Researcher: The target is a bacterial pyridoxal phosphate homeostasis protein, with this sequence: MRFVMSIQSNLENLRRRISDAAQRAGRNPADIKLCVVTKTIPVARIQEAIACGVSIIGENRVHEATQKQPALGRSVEWHMIGHLQSRKARQAVELFDMVQSVDSVSTAAALEKRCAEIDRPMRVLIEVNTSHEEQKYGAPPADAERLVRQLGKMGHLRIEGLMTMAPLVSDPELARPCFRELRQTAQRLREQDFPGASFDVLSMGMSNDFEVAVEEGATLLRIGSAVFAK

The starting minibinder is: VSELRRQFFEFMDEFMDQMEDFLEDLLDIEAELRDPRTSPATRREARRDRARTLRRRDALMRQLREFMEYFYENFRLEEQF

A model of the two together, with the target as the first chain:
Amino acid sequence: MRFVMSIQSNLENLRRRISDAAQRAGRNPADIKLCVVTKTIPVARIQEAIACGVSIIGENRVHEATQKQPALGRSVEWHMIGHLQSRKARQAVELFDMVQSVDSVSTAAALEKRCAEIDRPMRVLIEVNTSHEEQKYGAPPADAERLVRQLGKMGHLRIEGLMTMAPLVSDPELARPCFRELRQTAQRLREQDFPGASFDVLSMGMSNDFEVAVEEGATLLRIGSAVFAK
Amino acid sequence: VSELRRQFFEFMDEFMDQMEDFLEDLLDIEAELRDPRTSPATRREARRDRARTLRRRDALMRQLREFMEYFYENFRLEEQF
């Protein structure tokens, strides 16, 4: 007989693993939030996850969020976690509570323009390329300060922290240097005391490496497959 | 279920997710490049994005090769013990 894991059971197991990793690192598990990645997941399954207490969902693509949001509503936080092209920024402002993937002035300016038009702030994270691979999205760590300063001139964007996408690796310990660099980058930016910005959110860690991310200081995990696996 | 088997499914799930992201990004970029109303500046940005996106595919294929070498080597070791 094949056993099918429920979303509730998956979330309980996931929360236990998060709590264990936090305790090993001397951290309070309550400081770690879960962004459930919903790309390619049918609305009915997302509704099941929300019924199990999921309060933050992440989508990779604007058009998919457009199709899902009428049925799911805004009772949960909607995060844009995929790369956001500046031409889609207008739609993103209307759909999302946070954009985690800001890595350029042009995308930030497009977000700001729409936010100003409707007098609505947008919470953002700066995506940083901690793998140092040019083909990856994210601002180089050396450029993060310049980007933060330029966004600080924009009256409707609220920087809350940083995000990174670690490389896909066979051993999650190989992702640790990327997570550590994001934390260290956030520490340096925090010490500069940029007005109107905070660097408390560290969005890092996915299904295959989130325990390592927790040990390195992650506050927001982006997990999909571990929630929805049958 | 062995830890190695779990690692395989988690890796492959994430790999397939990233391949799907690559394909969708490429389709979006190509649609923008085909649209005659796209501004010259946006068109230049899209061409740079296309080049980066194709390099992401190459990196993903390299990562898959490295994972399969890791998986195969550790699978053989587990069978010996």

Where does it sit?

Modeller: Two binder helices lie across a site made mostly of loops. Helix 1 faces the target's basic K39, R61, R87 and K88, while helix 2 runs along target E134, Q135 and Y137. Both reach target L168. All structures and outcomes here are computed, not measured. Residues belong to the binder unless marked as the target's.

Researcher: If we introduce D25L in helix 1, should we expect improvement?

Modeller: No, expect no meaningful change. Aspartate only grazes target Y137, whereas leucine rests against target H83, Q85 and Y137. R56 loses its hydrogen bond to that tyrosine, perhaps offsetting the gain. The baseline, our best design so far, stays.

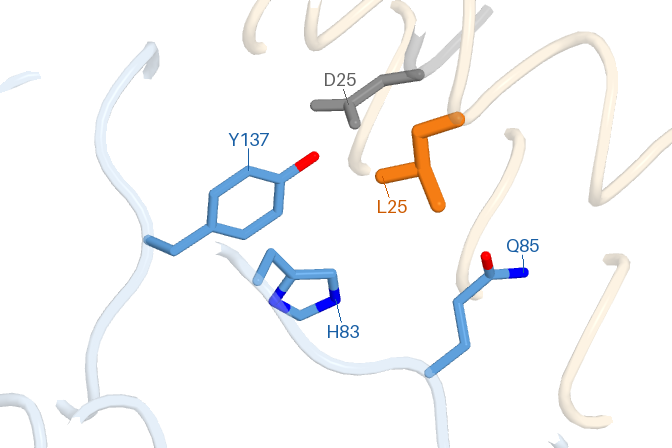
D25L beside target H83, Q85 and Y137, with the old side chain gray, the new one orange and target residues blue. In every panel, a dashed line is a polar contact in that particular model; only those that persist from model to model count as bonds in the text.

Researcher: Consider E32A in helix 1. Does it raise, lower or preserve binding?

Modeller: It is predicted to preserve it. Alanine gives up glutamate's salt bridge and packing with target R87, so that pairing seems dispensable here.

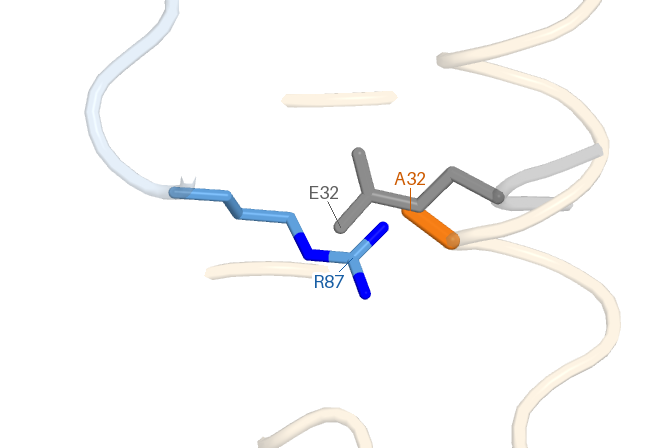
E32A beside target R87.

Researcher: What consequence does E24D in helix 1 have?

Modeller: None; predicted binding is unchanged. Aspartate is one carbon shorter but keeps both the packing and the salt bridge with target R61.

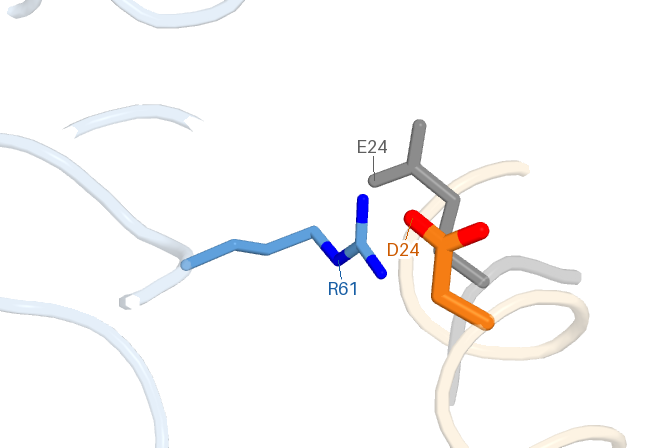
E24D beside target R61.

Researcher: Does D13R/R62V make the binder stickier?

Modeller: No, about equally sticky in the model. In helix 1, R13 settles against target S225, which aspartate only brushes. In helix 2, neither arginine nor valine at 62 holds a steady contact. R55 loses its salt bridge to target E134.

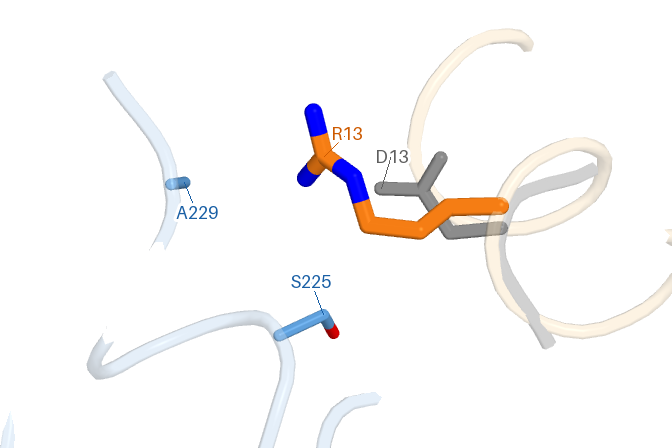
D13R near target S225 and A229.

Researcher: Would E45L in helix 2 raise or lower binding?

Modeller: Neither; it would likely leave binding unchanged. Glutamate only skims target S86 and S106, and leucine finds no lasting partner, so little seems lost or gained.

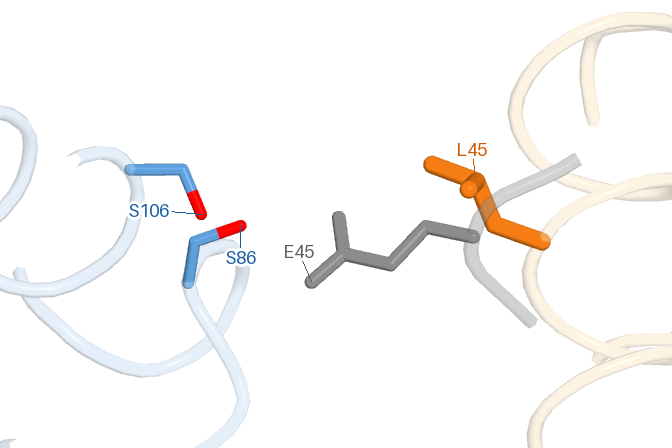
E45L near target S86 and S106.

Researcher: Would D17E/D21G/D28N, all in helix 1, bind less well than the baseline?

Modeller: No, it is expected to bind about as well. G21 loses the salt bridge to target K39 and the hydrogen bond to target N60, and N28 loses the bridge to target K88. The pose shifts, and the longer E17 takes over the bridge to target K39, possibly compensating.

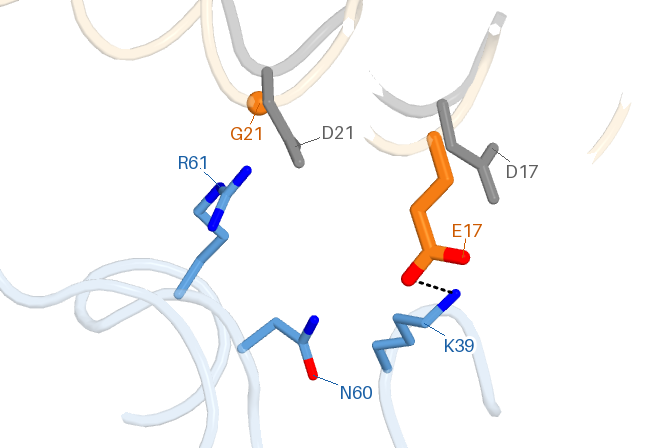
D17E and D21G near target K39, N60 and R61, with the old binder overlaid on the new pose.

Researcher: If we introduce E32D/R55Y, should we expect improvement?

Modeller: No, expect much the same binding. D32 keeps the salt bridge to target R87. In helix 2, tyrosine replaces arginine's bridge to target E134 with a hydrogen bond and packing, apparently an even exchange. The starting design remains the baseline.

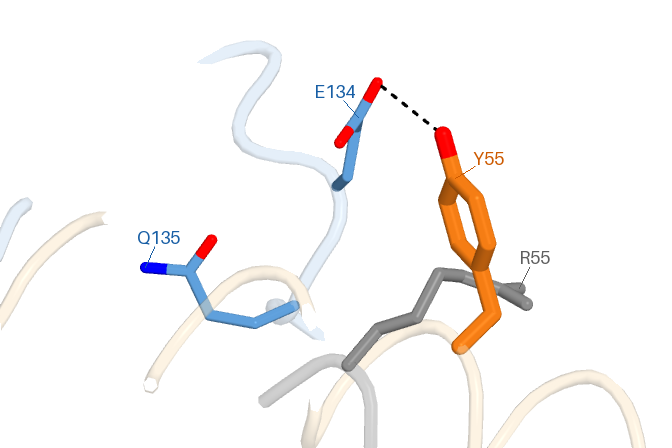
R55Y beside target E134 and Q135.

Researcher: Consider R56K in helix 2. What happens to binding?

Modeller: The model says it rises. Both side chains lie against target Q135 and Y137, but arginine hydrogen-bonds to the tyrosine, while lysine bonds to the backbone of target E134 and K136. Its compact amine may fit this loop's carbonyls better. The pose shifts, bringing F22 onto target Y137 and L60 onto target Q135. This becomes the baseline.

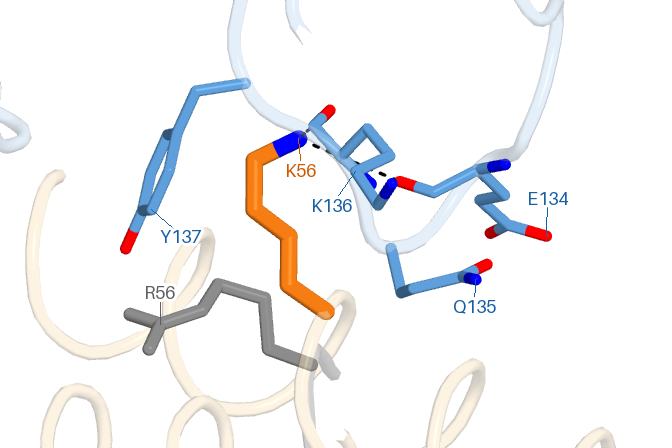
R56K with target E134, Q135, K136 and Y137, with the old binder overlaid on the new pose.

Researcher: What consequence does R62D in helix 2 have?

Modeller: Predicted binding becomes far weaker. In this baseline R62 forms a salt bridge with target E134, and with aspartate the model cannot place the binder reliably. Setting acid against acid is a plausible cause. Valine was tolerated earlier, but it is uncharged, and R62 had no steady partner then. We keep arginine.

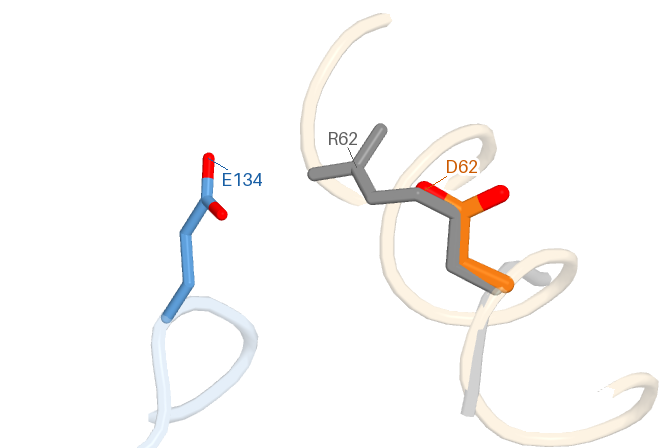
R62D near target E134, with the variant overlaid on the earlier pose.

Researcher: Does D25L make the current baseline stickier?

Modeller: Yes, stickier by prediction. Leucine trades a salt bridge with target R61 for packing against target Q85. D21 gains a hydrogen bond to target N60 and T53 one to target Y137, though D28 parts from target K88. This mutation was neutral before R56K, so its value seems to depend on the pose. It is carried forward.

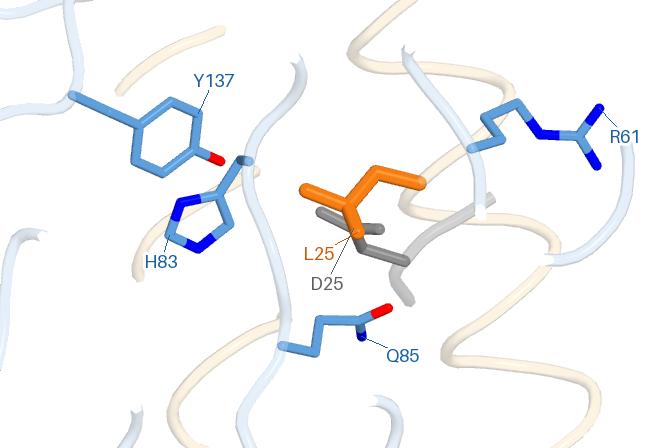
D25L among target R61, H83, Q85 and Y137.

Researcher: Would E10I/E20Q in helix 1 raise or lower binding?

Modeller: Raise it, most likely. Glutamate at 10 hardly reaches target S170 and N208, while isoleucine nestles against both. Nearby, F11 gains target S170, F15 gains target L168, and D13 hydrogen-bonds to target N208. Position 20 has no steady contact either way. Closer nonpolar packing is a reasonable explanation, although neither mutation appears alone. Both join the baseline.

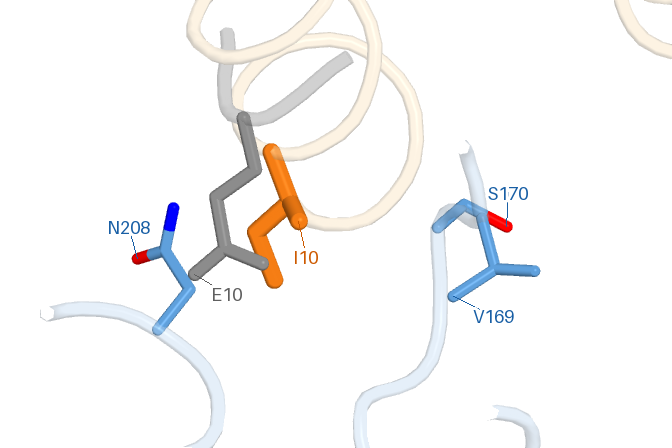
E10I beside target V169, S170 and N208.

Researcher: Would Q63R in helix 2 bind less well than the baseline?

Modeller: No, about as well, the model suggests. Glutamine hydrogen-bonds to target E133 and Q135. Arginine instead forms a salt bridge with target E133 and bonds to the backbone of target L168. Both lean on that leucine, and the polar contacts seem interchangeable. Q63 stays.

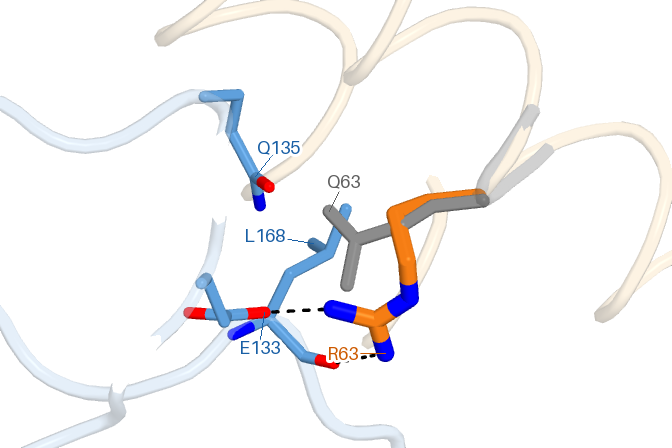
Q63R with target E133, Q135 and L168.

Researcher: If we introduce L25H, should we expect improvement?

Modeller: No, expect a decline. Histidine keeps the packing on target Q85 and adds hydrogen bonds to it and to target Y137. Farther along helix 1, however, F11, D13 and F15 lose their contacts with target S170, N208 and L168, respectively. The local bonds may come at the expense of how the whole helix sits. Leucine stays.

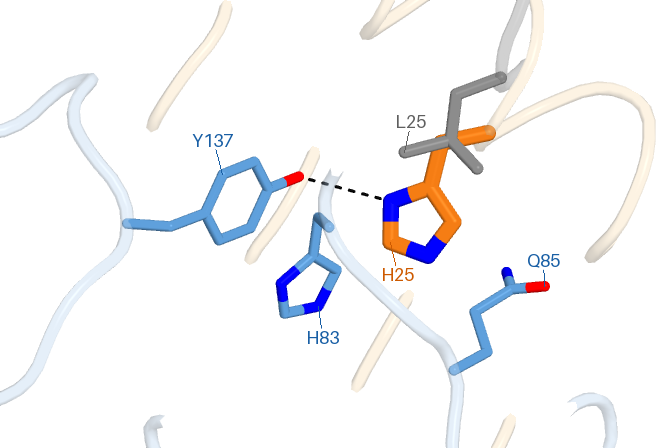
L25H beside target H83, Q85 and Y137.

Researcher: Consider F22H/I29L/R52I. Does it raise, lower or preserve binding?

Modeller: It lowers predicted binding. In helix 1, histidine loses most of phenylalanine's contact with target Q135 and Y137, while position 29 remains marginal. In helix 2, isoleucine cannot make R52's hydrogen bond to target H83. The blame cannot be pinned on one mutation, and none is kept.

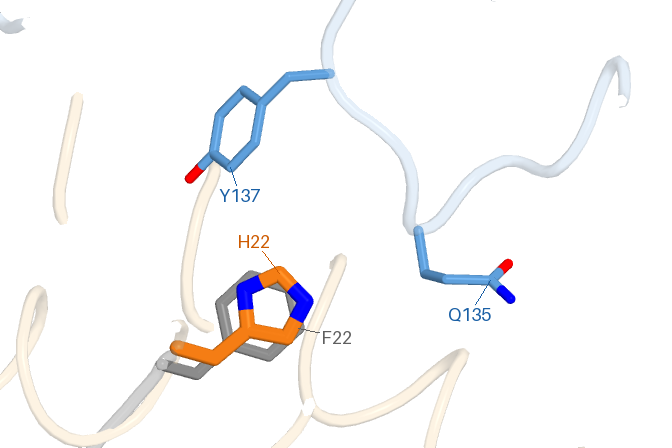
F22H beside target Q135 and Y137.

Researcher: What consequence does D28H/D49T have?

Modeller: Binding is predicted to become far weaker. Two salt bridges disappear: D28 in helix 1 with target R61, and D49 in helix 2 with target R87. Histidine rests on target R87 instead, and threonine has no stable partner. The pose shifts, and I10 and F11 leave target S170. Removing two acids from a basic patch probably hurts, though their shares are unknown. The baseline stands.

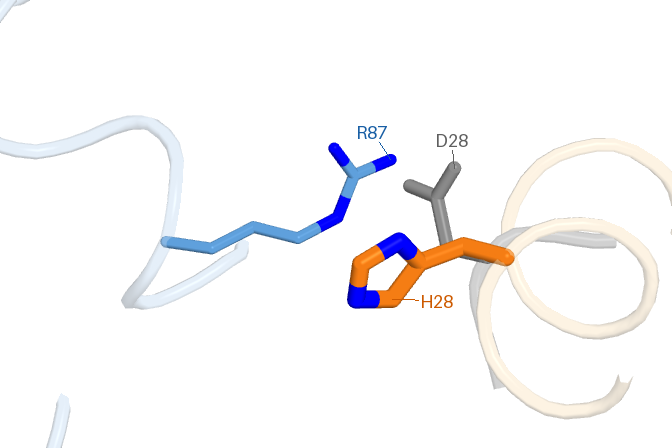
D28H near target R87, with the old binder overlaid on the new pose.

Researcher: Does F22D make the binder stickier?

Modeller: No, about equally sticky as modelled. Aspartate abandons target Q135 and Y137, and K56 loses its backbone hydrogen bonds, while L25 picks up target Y137 and T42 reaches target R87. The contacts don't readily explain this tolerance, but it cautions against blaming the earlier decline on losing F22. Phenylalanine stays.

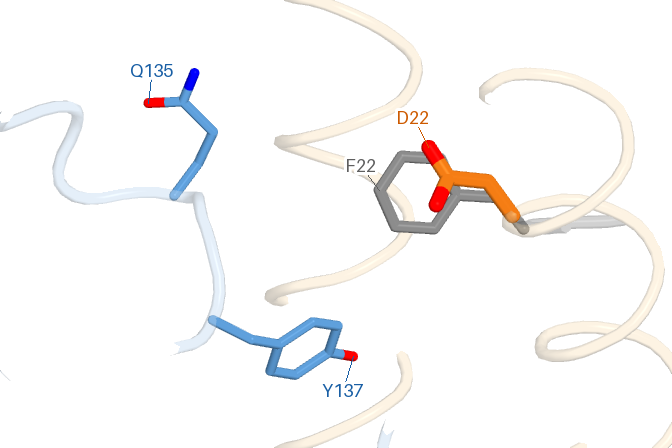
F22D near target Q135 and Y137.

Researcher: Would E32D/T42D/R52E raise or lower binding?

Modeller: Raise it, most likely. D32 bridges target R87 and K88, where glutamate bridges only the arginine. In helix 2, D42 presses on target R87, which threonine only grazes, and E45 gains hydrogen bonds to the backbone of target S86 and R87. E52 gives up the hydrogen bond to target H83. Extra negative charge plausibly suits this basic patch, but no single mutation can be credited. All three enter the baseline.

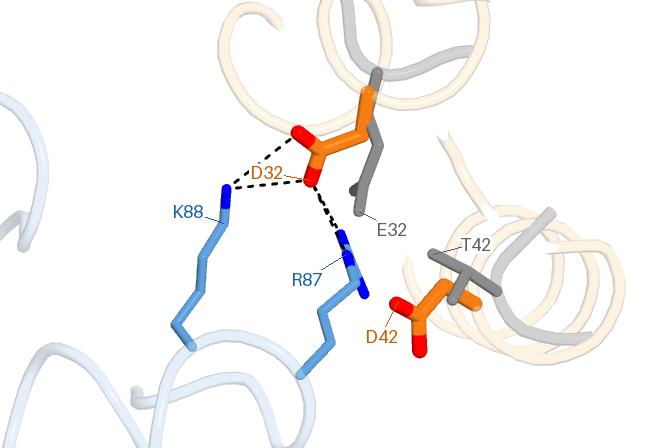
E32D and T42D beside target R87 and K88.

Researcher: Would Q7N/Q63R bind less well than the baseline?

Modeller: No, it should bind about as well in the model. In helix 1, the shorter N7 still touches target S170. R63 again swaps glutamine's hydrogen bonds for a salt bridge to target E133 and a bond to the backbone of target L168. Neither is kept.

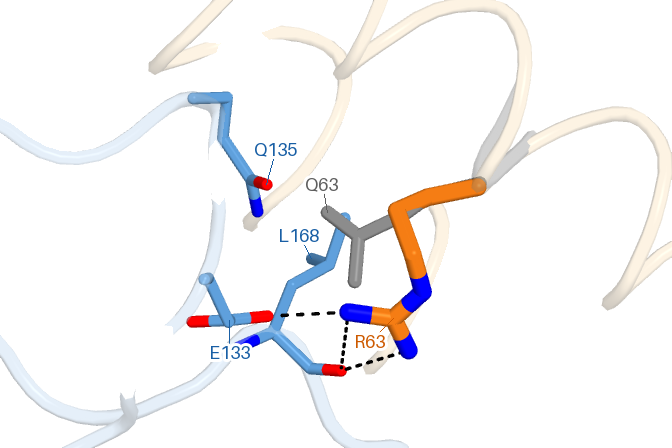
Q63R with target E133, Q135 and L168.

Researcher: Which design comes out best overall?

Modeller: The one carrying E10I/E20Q/D25L/E32D/T42D/R52E/R56K. Its predicted binding is far better than the start's, and its modelled interface is confident.

Its sequence is: VSELRRQFFIFMDEFMDQMQDFLELLLDIEADLRDPRTSPADRREARRDRAETLRKRDALMRQLREFMEYFYENFRLEEQF

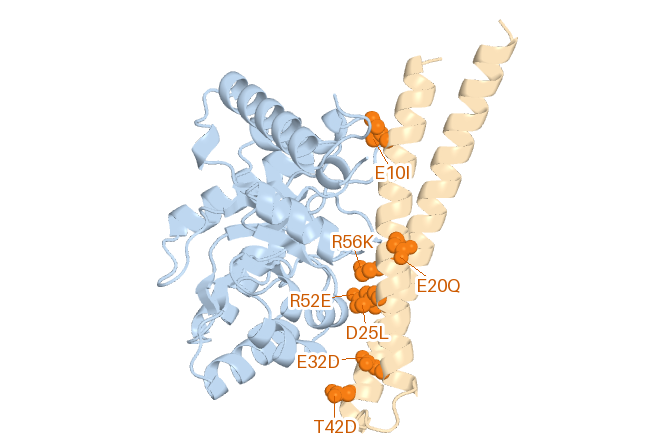
The final complex, with the target pale blue, the binder pale orange and side chains that differ from the start as orange spheres.

Researcher: What does this target want from a binder?

Modeller: The predictions favor acids facing its basic residues: D17 and D21 at target K39, D28 at target R61, and D32, D42, E45 and D49 around target R87. Along the loop from target E133 to Y137, they favor lysine at 56 to reach the backbone, arginine at 62 to pair with target E134, and either glutamine or arginine at 63.

They also favor nonpolar packing, with I10, F11 and F15 over target L168, S170 and N208, and leucine at 25 against target Q85. Position 22 is more forgiving than its contacts suggest.

The changes to avoid in this modelled pose are aspartate at 62, histidine at 25, and removing the acids at 28 and 49 together. An added hydrogen bond or salt bridge does not by itself improve predicted binding, so judge each by what happens across the rest of the interface.